# Fitting an antibody to a KTSC domain

A loop tryptophan marks the site that this antibody Fv covers on a KTSC domain-containing protein from Bacteroidota. All structures and outcomes here are computed predictions, untested by experiment.

Target: MKNLLFILLFPLLSCQGQDCSKLPATFQSYDQAVELVRSSEFKIDETVNTSKSSWIRGAEYYSCDGITGFFILTTDKQDYIYRDMPVEIWDGFKNADSFGSYYNSHIKGKWLMEL

Starting design: VH: QVQLQQSGAELVKPGASVKLSCKASGYTFTQSFMYWVKQRPGQGLEWIGEITPAAGKTNFNEKFKSKATLTVDKSSSTAYMQLSSLTSEDSAVYYCTRVGTVDYWGQGTLVTVSA VL: DIQMTQSPASLSVSVGETVTITCRASENVDGSLAWYQQKQGKSPQLLVYAADNLADGVPSRFSGSGSGTQYSLKINSLQSEDFGSYYCQHDEPGSSTFGGGTKLEIK

Binder residues carry HC or LC for heavy or light chain and are numbered sequentially along each, not by an antibody scheme. Residues without a prefix belong to the target.

At the start, the light chain meets the tryptophan, W55, and the helix bearing N104 and S105, while the heavy chain reaches Y30, L112 and E114. Both touch Y80 and K108. Each round makes replacements in the parent, the best design so far.

## Round 1: LC E92→S

LC E92, in CDR-L3, rests against W55. For its replacement by serine, predicted binding is steady, and the parent stays. Serine still meets W55, suggesting that this contact needs neither glutamate's length nor its charge.

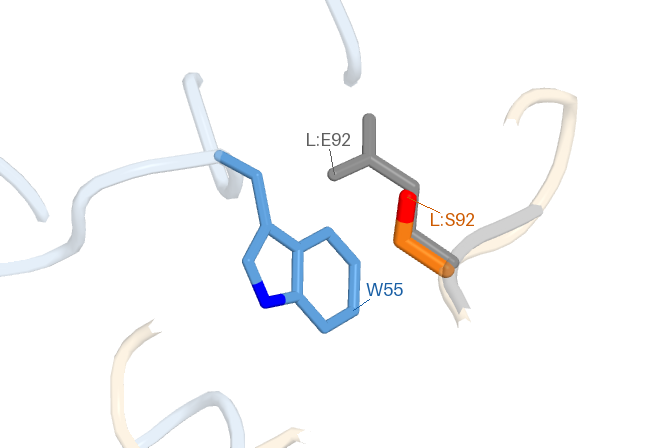
LC E92→S beside W55, with the old side chain gray, the new one orange and the target blue. Each close-up shows one of several predicted models, with close polar atoms joined by dashes; the text goes by what most predictions agree on, which may be fewer bonds.

## Round 2: LC P93→Y

Neighboring LC P93 nestles among W55, Y80 and Y103. From what the model says, tyrosine here likely diminishes binding greatly. No reliable arrangement of the complex emerges. The large ring may not fit, or the loop may need proline's rigidity.

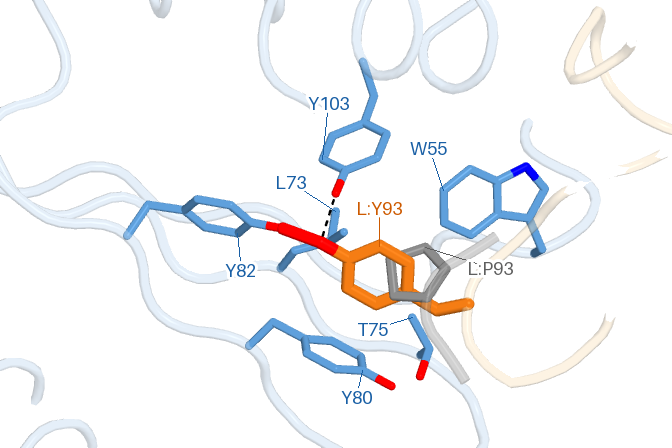
LC P93→Y with target W55, L73, Y80 and Y103.

## Round 3: HC T52→K

HC T52, in CDR-H2, touches Y30 and L112. What lysine is predicted to do to binding is weaken it. It touches the same residues, so the contacts do not explain the loss, though a charge may be costly beside these largely nonpolar partners.

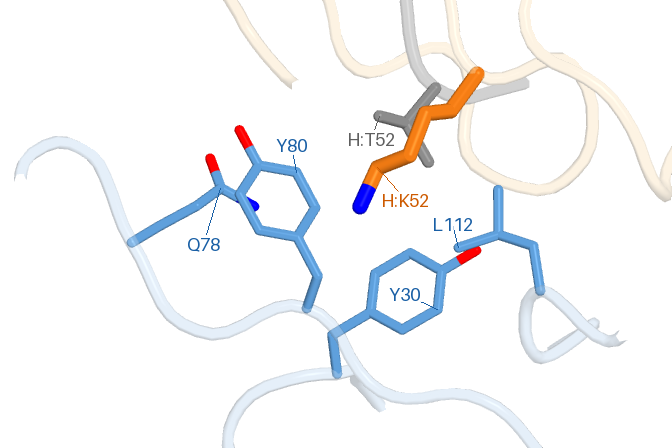
HC T52→K with target Y30, Q78, Y80 and L112.

## Round 4: LC D30→L

LC D30, in CDR-L1, hydrogen-bonds to S98 and, backbone to backbone, to S101. On a quick reading of the prediction, leucine seems to hurt binding. It lies against S53 and S54 and keeps a backbone bond to S98, but the side-chain bond and the link to S101 disappear. Nonpolar contact apparently cannot repay that loss.

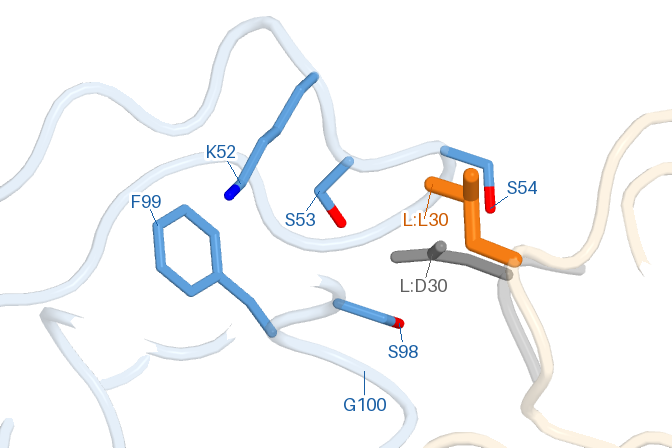
LC D30→L with target S53, S54, S98 and G100.

## Round 5: LC D91→Y

LC D91, in CDR-L3, forms a salt bridge with K108. After its replacement by tyrosine, the binder is expected to hold the target more tightly, and this design becomes the parent.

The ring lies against K108, which gains a salt bridge to HC D103 and a hydrogen bond to the backbone of HC G100. Meanwhile HC T101 loses contact with S105, and LC G94 its bond to Y80. Lysine has a hydrocarbon stem and a charged tip, and the gain plausibly comes from giving each a suitable partner.

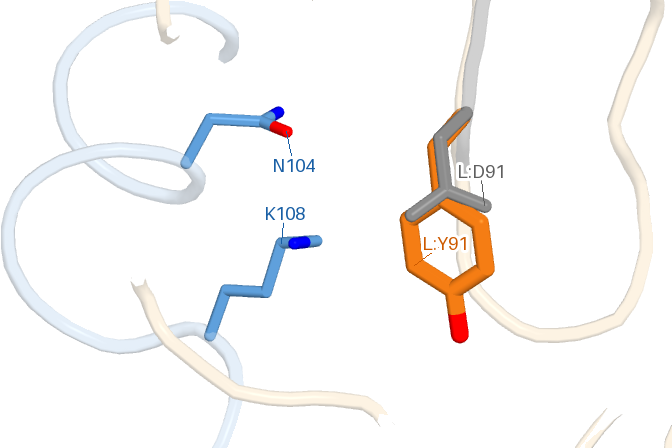
LC D91→Y with target N104 and K108.

## Round 6: LC E92→R and LC P93→A

Both old residues touch W55, and LC P93 also meets Y103 and Y80, now with a backbone hydrogen bond to the latter. Relative to the parent, arginine and alanine together make the modelled interaction far weaker. The binder shifts to another pose, in which the new residues only graze the area of A25 and T26. Neither replacement can be blamed alone.

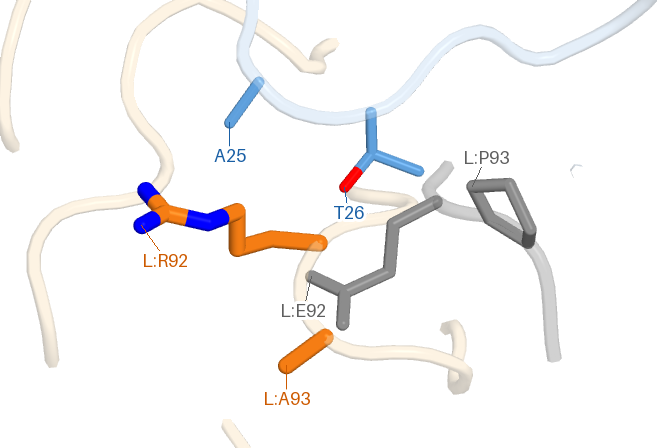
LC E92→R and LC P93→A near target A25 and T26, with the old binder laid onto the new pose.

## Round 7: LC P93→N

LC P93 is now replaced alone, in its seat among W55, Y80 and Y103. For asparagine, computed binding is much lower. The pose again changes, leaving the new residue just brushing T26. A polar, more flexible residue probably cannot anchor the loop in this aromatic hollow.

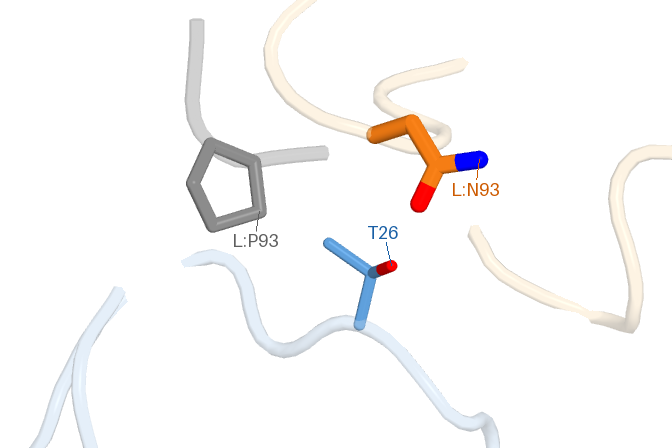
LC P93→N near target T26, with the old binder laid onto the new pose.

## Round 8: LC Y91→Q and LC P93→V

LC Y91 lies along K108, and LC P93 occupies the aromatic hollow. According to the model, this pair of replacements likely diminishes binding. Glutamine hydrogen-bonds to K108 and, through its backbone, to N104. Valine keeps proline's aromatic partners and adds L73, but lacks the backbone bond to Y80. Losing either the tyrosine ring or proline's constraint could account for the decline.

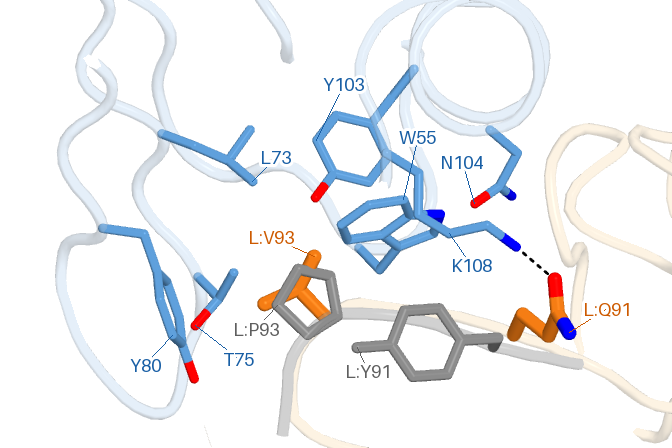
LC Y91→Q and LC P93→V with target W55, L73, Y80, Y103, N104 and K108.

## Round 9: LC Y49→R

The framework residue LC Y49 leans on S105. The predicted effect of arginine is to leave binding as it is, so the parent stands. A hydrogen bond forms to the backbone of S105 while LC A50 loses touch with that serine, perhaps an even trade.

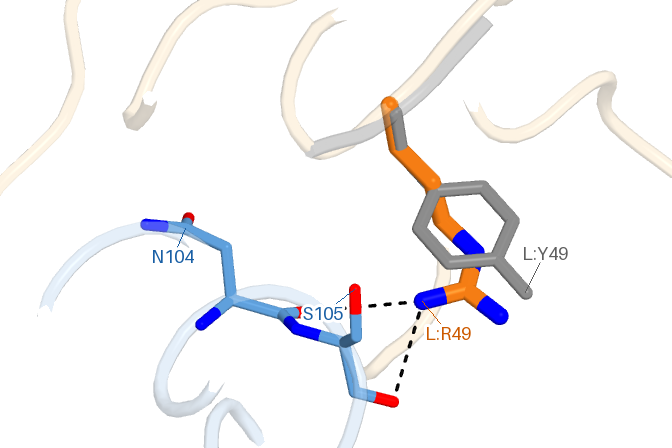
LC Y49→R with target N104 and S105.

## Round 10: LC V29→L and LC A50→L

LC V29, in CDR-L1, scarcely reaches S54 and W55, whereas LC A50, in CDR-L2, sits against S101, N104 and S105. At a glance, leucine at both positions seems to hurt predicted binding badly. LC L29 remains marginal, LC L50 misses S101, and LC S32 loses its hydrogen bonds to W55 and G100. Extra bulk at either position may unseat the light chain.

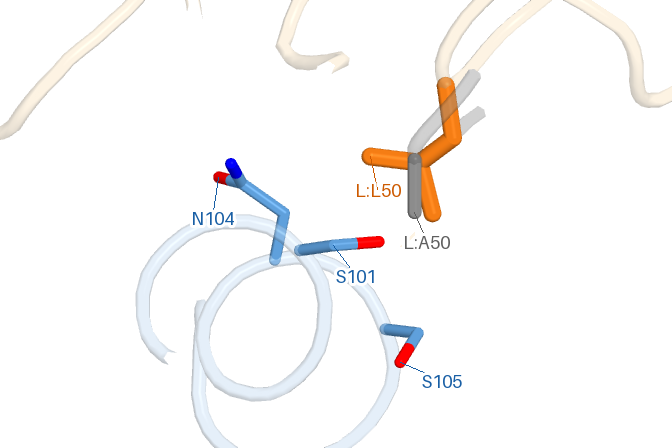
LC A50→L with target S101, N104 and S105.

## Round 11: HC T28→K

HC T28, in CDR-H1, makes only glancing contact with E114. With lysine there, the binder is expected to hold on about as tightly as the parent, which is retained. A salt bridge to E114 does form, but such pairs often yield little when water competes for them, as it may here.

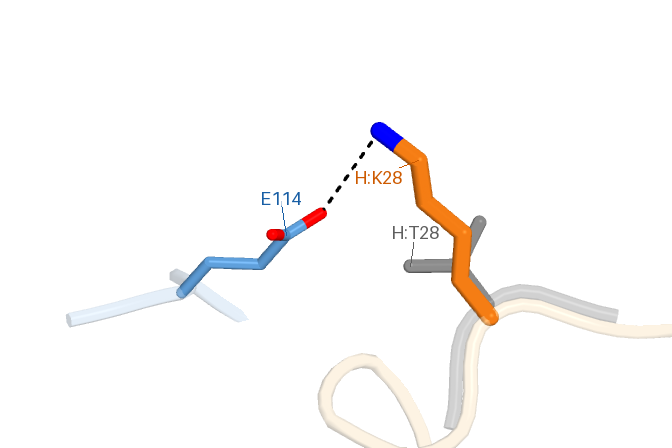
HC T28→K with target E114.

## Round 12: HC K57→F

HC K57, in CDR-H2, rests on Q78. Relative to the parent, phenylalanine makes the predicted interaction stronger, and it is carried forward alongside LC Y91.

The ring keeps Q78 and also reaches Y30 and Y80, while HC N59 gains a hydrogen bond to Q78. HC T52 gives up Y30, and LC P93 its backbone bond to Y80. Aromatic packing against the target's tyrosines probably outweighs those losses.

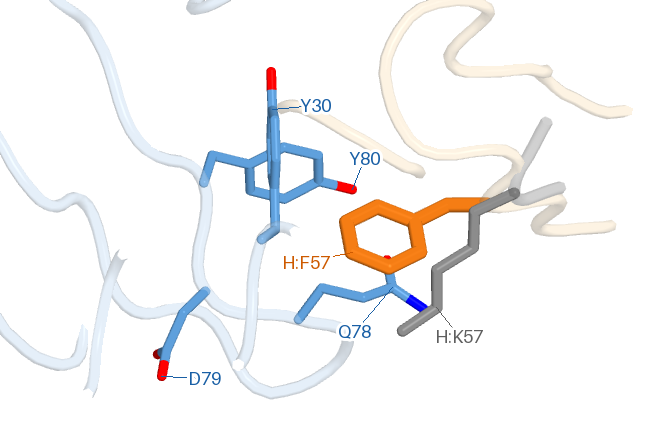
HC K57→F with target Y30, Q78, D79 and Y80.

## Round 13: LC D30→L

In the current parent, LC D30 touches S53 and G100, hydrogen-bonds to S53, and bonds through its backbone to S98 and S101. For leucine, predicted binding is again lower. Only S98 remains as a partner, and LC A50 loses contacts along the helix. The same outcome in two backgrounds suggests that this serine-rich patch prefers a polar side chain.

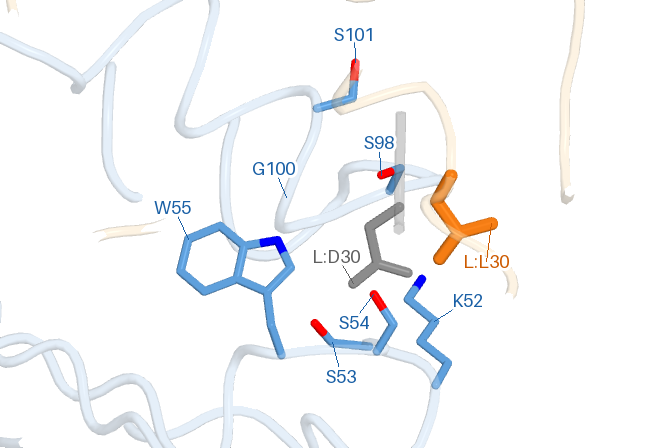
LC D30→L with target S53, S98, G100 and S101.

## Round 14: HC Q31→K

HC Q31, in CDR-H1, touches E114 and hydrogen-bonds to it. From what the model says, lysine likely has no effect on binding, and the parent stays. It touches E114 without a hydrogen bond or salt bridge, a reminder that neighboring opposite charges need not pair.

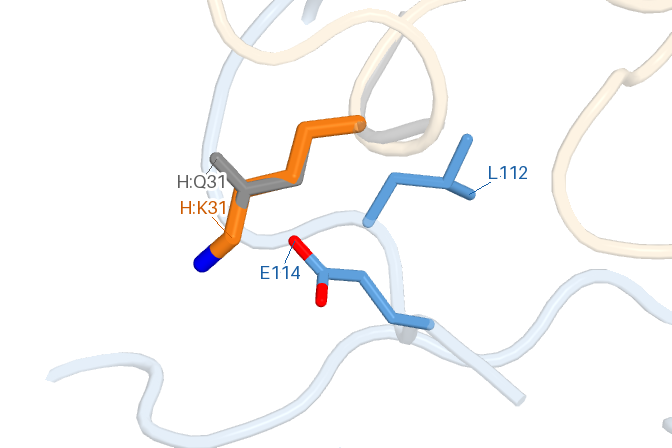
HC Q31→K with target L112 and E114.

## Round 15: HC T52→N

HC T52 now only skims Y80 and L112. What asparagine does to computed binding is weaken it. It gains a hydrogen bond to Y30, but HC A54 loses contact with Y30, HC N59 with K77, and HC T101 loses a bond to the K108 backbone. Despite added light-chain contacts, the rearrangement seems to cost more than it returns.

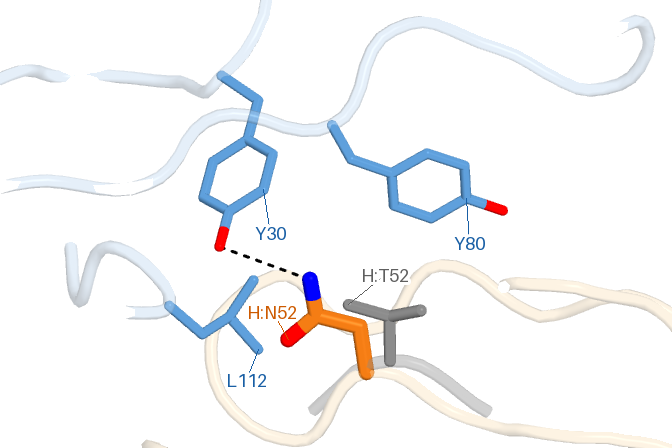
HC T52→N with target Y30, Y80 and L112.

## Round 16: LC S32→T

LC S32, in CDR-L1, hydrogen-bonds to W55, N104 and the backbone of G100. In brief, threonine seems binding-neutral in the prediction and is not kept. It packs against the same residues without those bonds, so its extra methyl group may compensate.

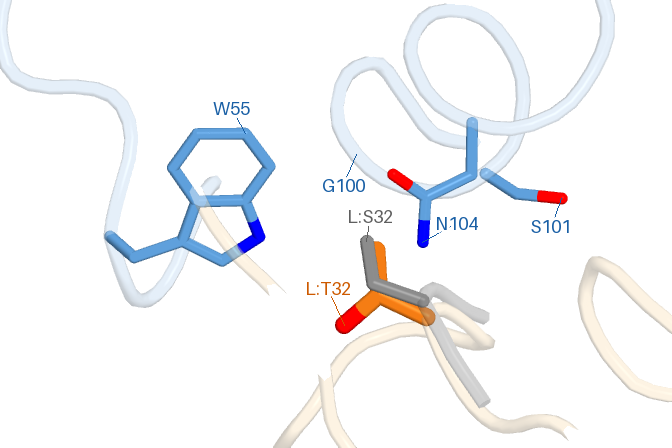
LC S32→T with target W55, G100, S101 and N104.

## Round 17: HC Q31→S and HC T101→R

HC Q31 bonds to E114, and HC T101, in CDR-H3, to the backbone of K108. After both replacements, the modelled grip is about as tight as the parent's, and neither is adopted. Serine still touches E114, while arginine loses the K108 bonds and sits near the likewise positive K110. The contacts do not explain why no penalty appears.

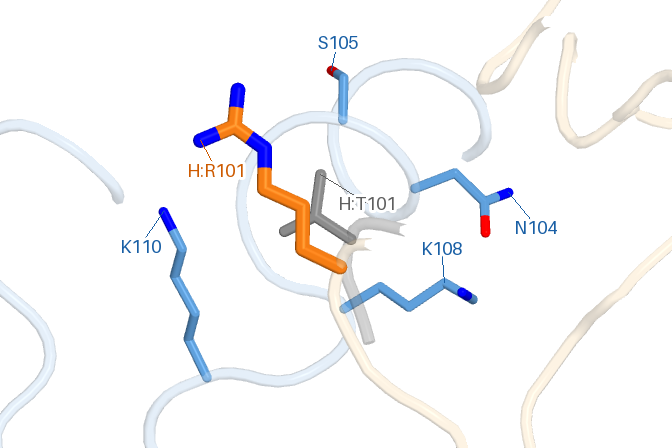
HC T101→R with target N104, S105, K108 and K110.

## Round 18: HC Q31→G and LC E92→S

HC Q31 bonds to E114, and LC E92 rests against W55. Relative to the parent, glycine and serine together make the predicted interaction stronger, and both are kept.

Glycine hardly reaches L112 and E114, but HC T28 now settles against E114. Serine retains W55, LC Y91 gains a backbone hydrogen bond to N104, and LC S32 loses its bond there. Smaller side chains may let the loops seat better. LC E92→S was neutral in an earlier parent and HC Q31→G is untested alone, so the credit belongs to the pair.

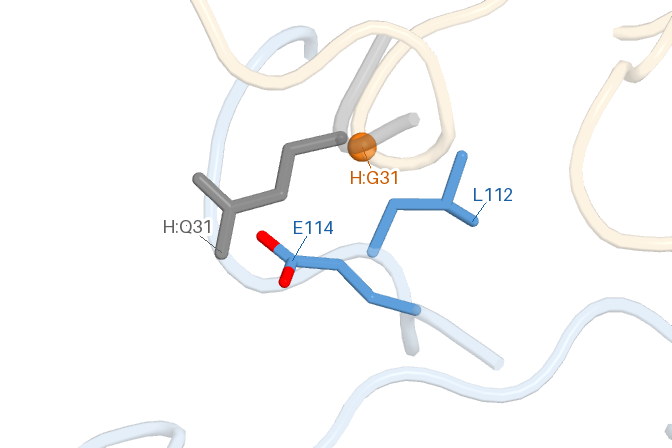
HC Q31→G with target L112 and E114.

## The design with HC Q31→G, HC K57→F, LC D91→Y and LC E92→S

The best design overall carries these four replacements. It is predicted to bind far better than the start, with a confidently modelled interface.

Final design: VH: QVQLQQSGAELVKPGASVKLSCKASGYTFTGSFMYWVKQRPGQGLEWIGEITPAAGFTNFNEKFKSKATLTVDKSSSTAYMQLSSLTSEDSAVYYCTRVGTVDYWGQGTLVTVSA VL: DIQMTQSPASLSVSVGETVTITCRASENVDGSLAWYQQKQGKSPQLLVYAADNLADGVPSRFSGSGSGTQYSLKINSLQSEDFGSYYCQHYSPGSSTFGGGTKLEIK

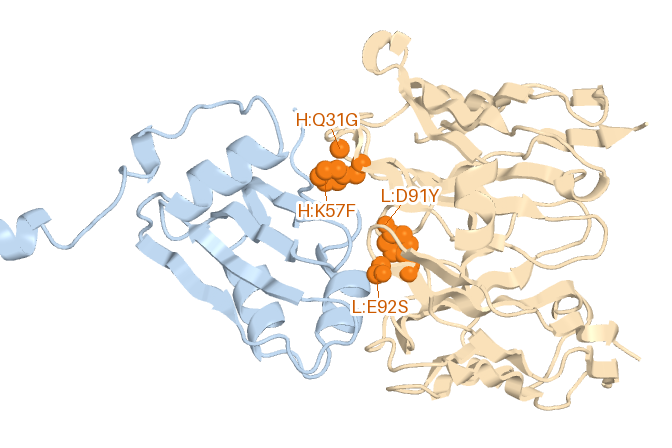
The final complex, with the target pale blue, the binder pale orange and side chains that differ from the start as orange spheres.

## What this target wants

The predictions favor rings at the main anchors: proline at LC 93 among W55, Y80 and Y103, phenylalanine at HC 57 against Y30, Q78 and Y80, and tyrosine at LC 91 along K108. CDR-H3 supplies that lysine's polar partners, including the charge of HC D103.

Around these anchors, they favor aspartate at LC 30 for S53 and S98, a small hydroxyl residue at LC 32, and threonine at HC 52. Glycine at HC 31 and serine at LC 92 are favored in combination.

They argue against replacing LC P93, putting leucine at LC 30, putting lysine or asparagine at HC 52, or enlarging LC 29 and LC 50 together. Positive charges added beside E114 or S105 bring no predicted gain, even when they form a new bond.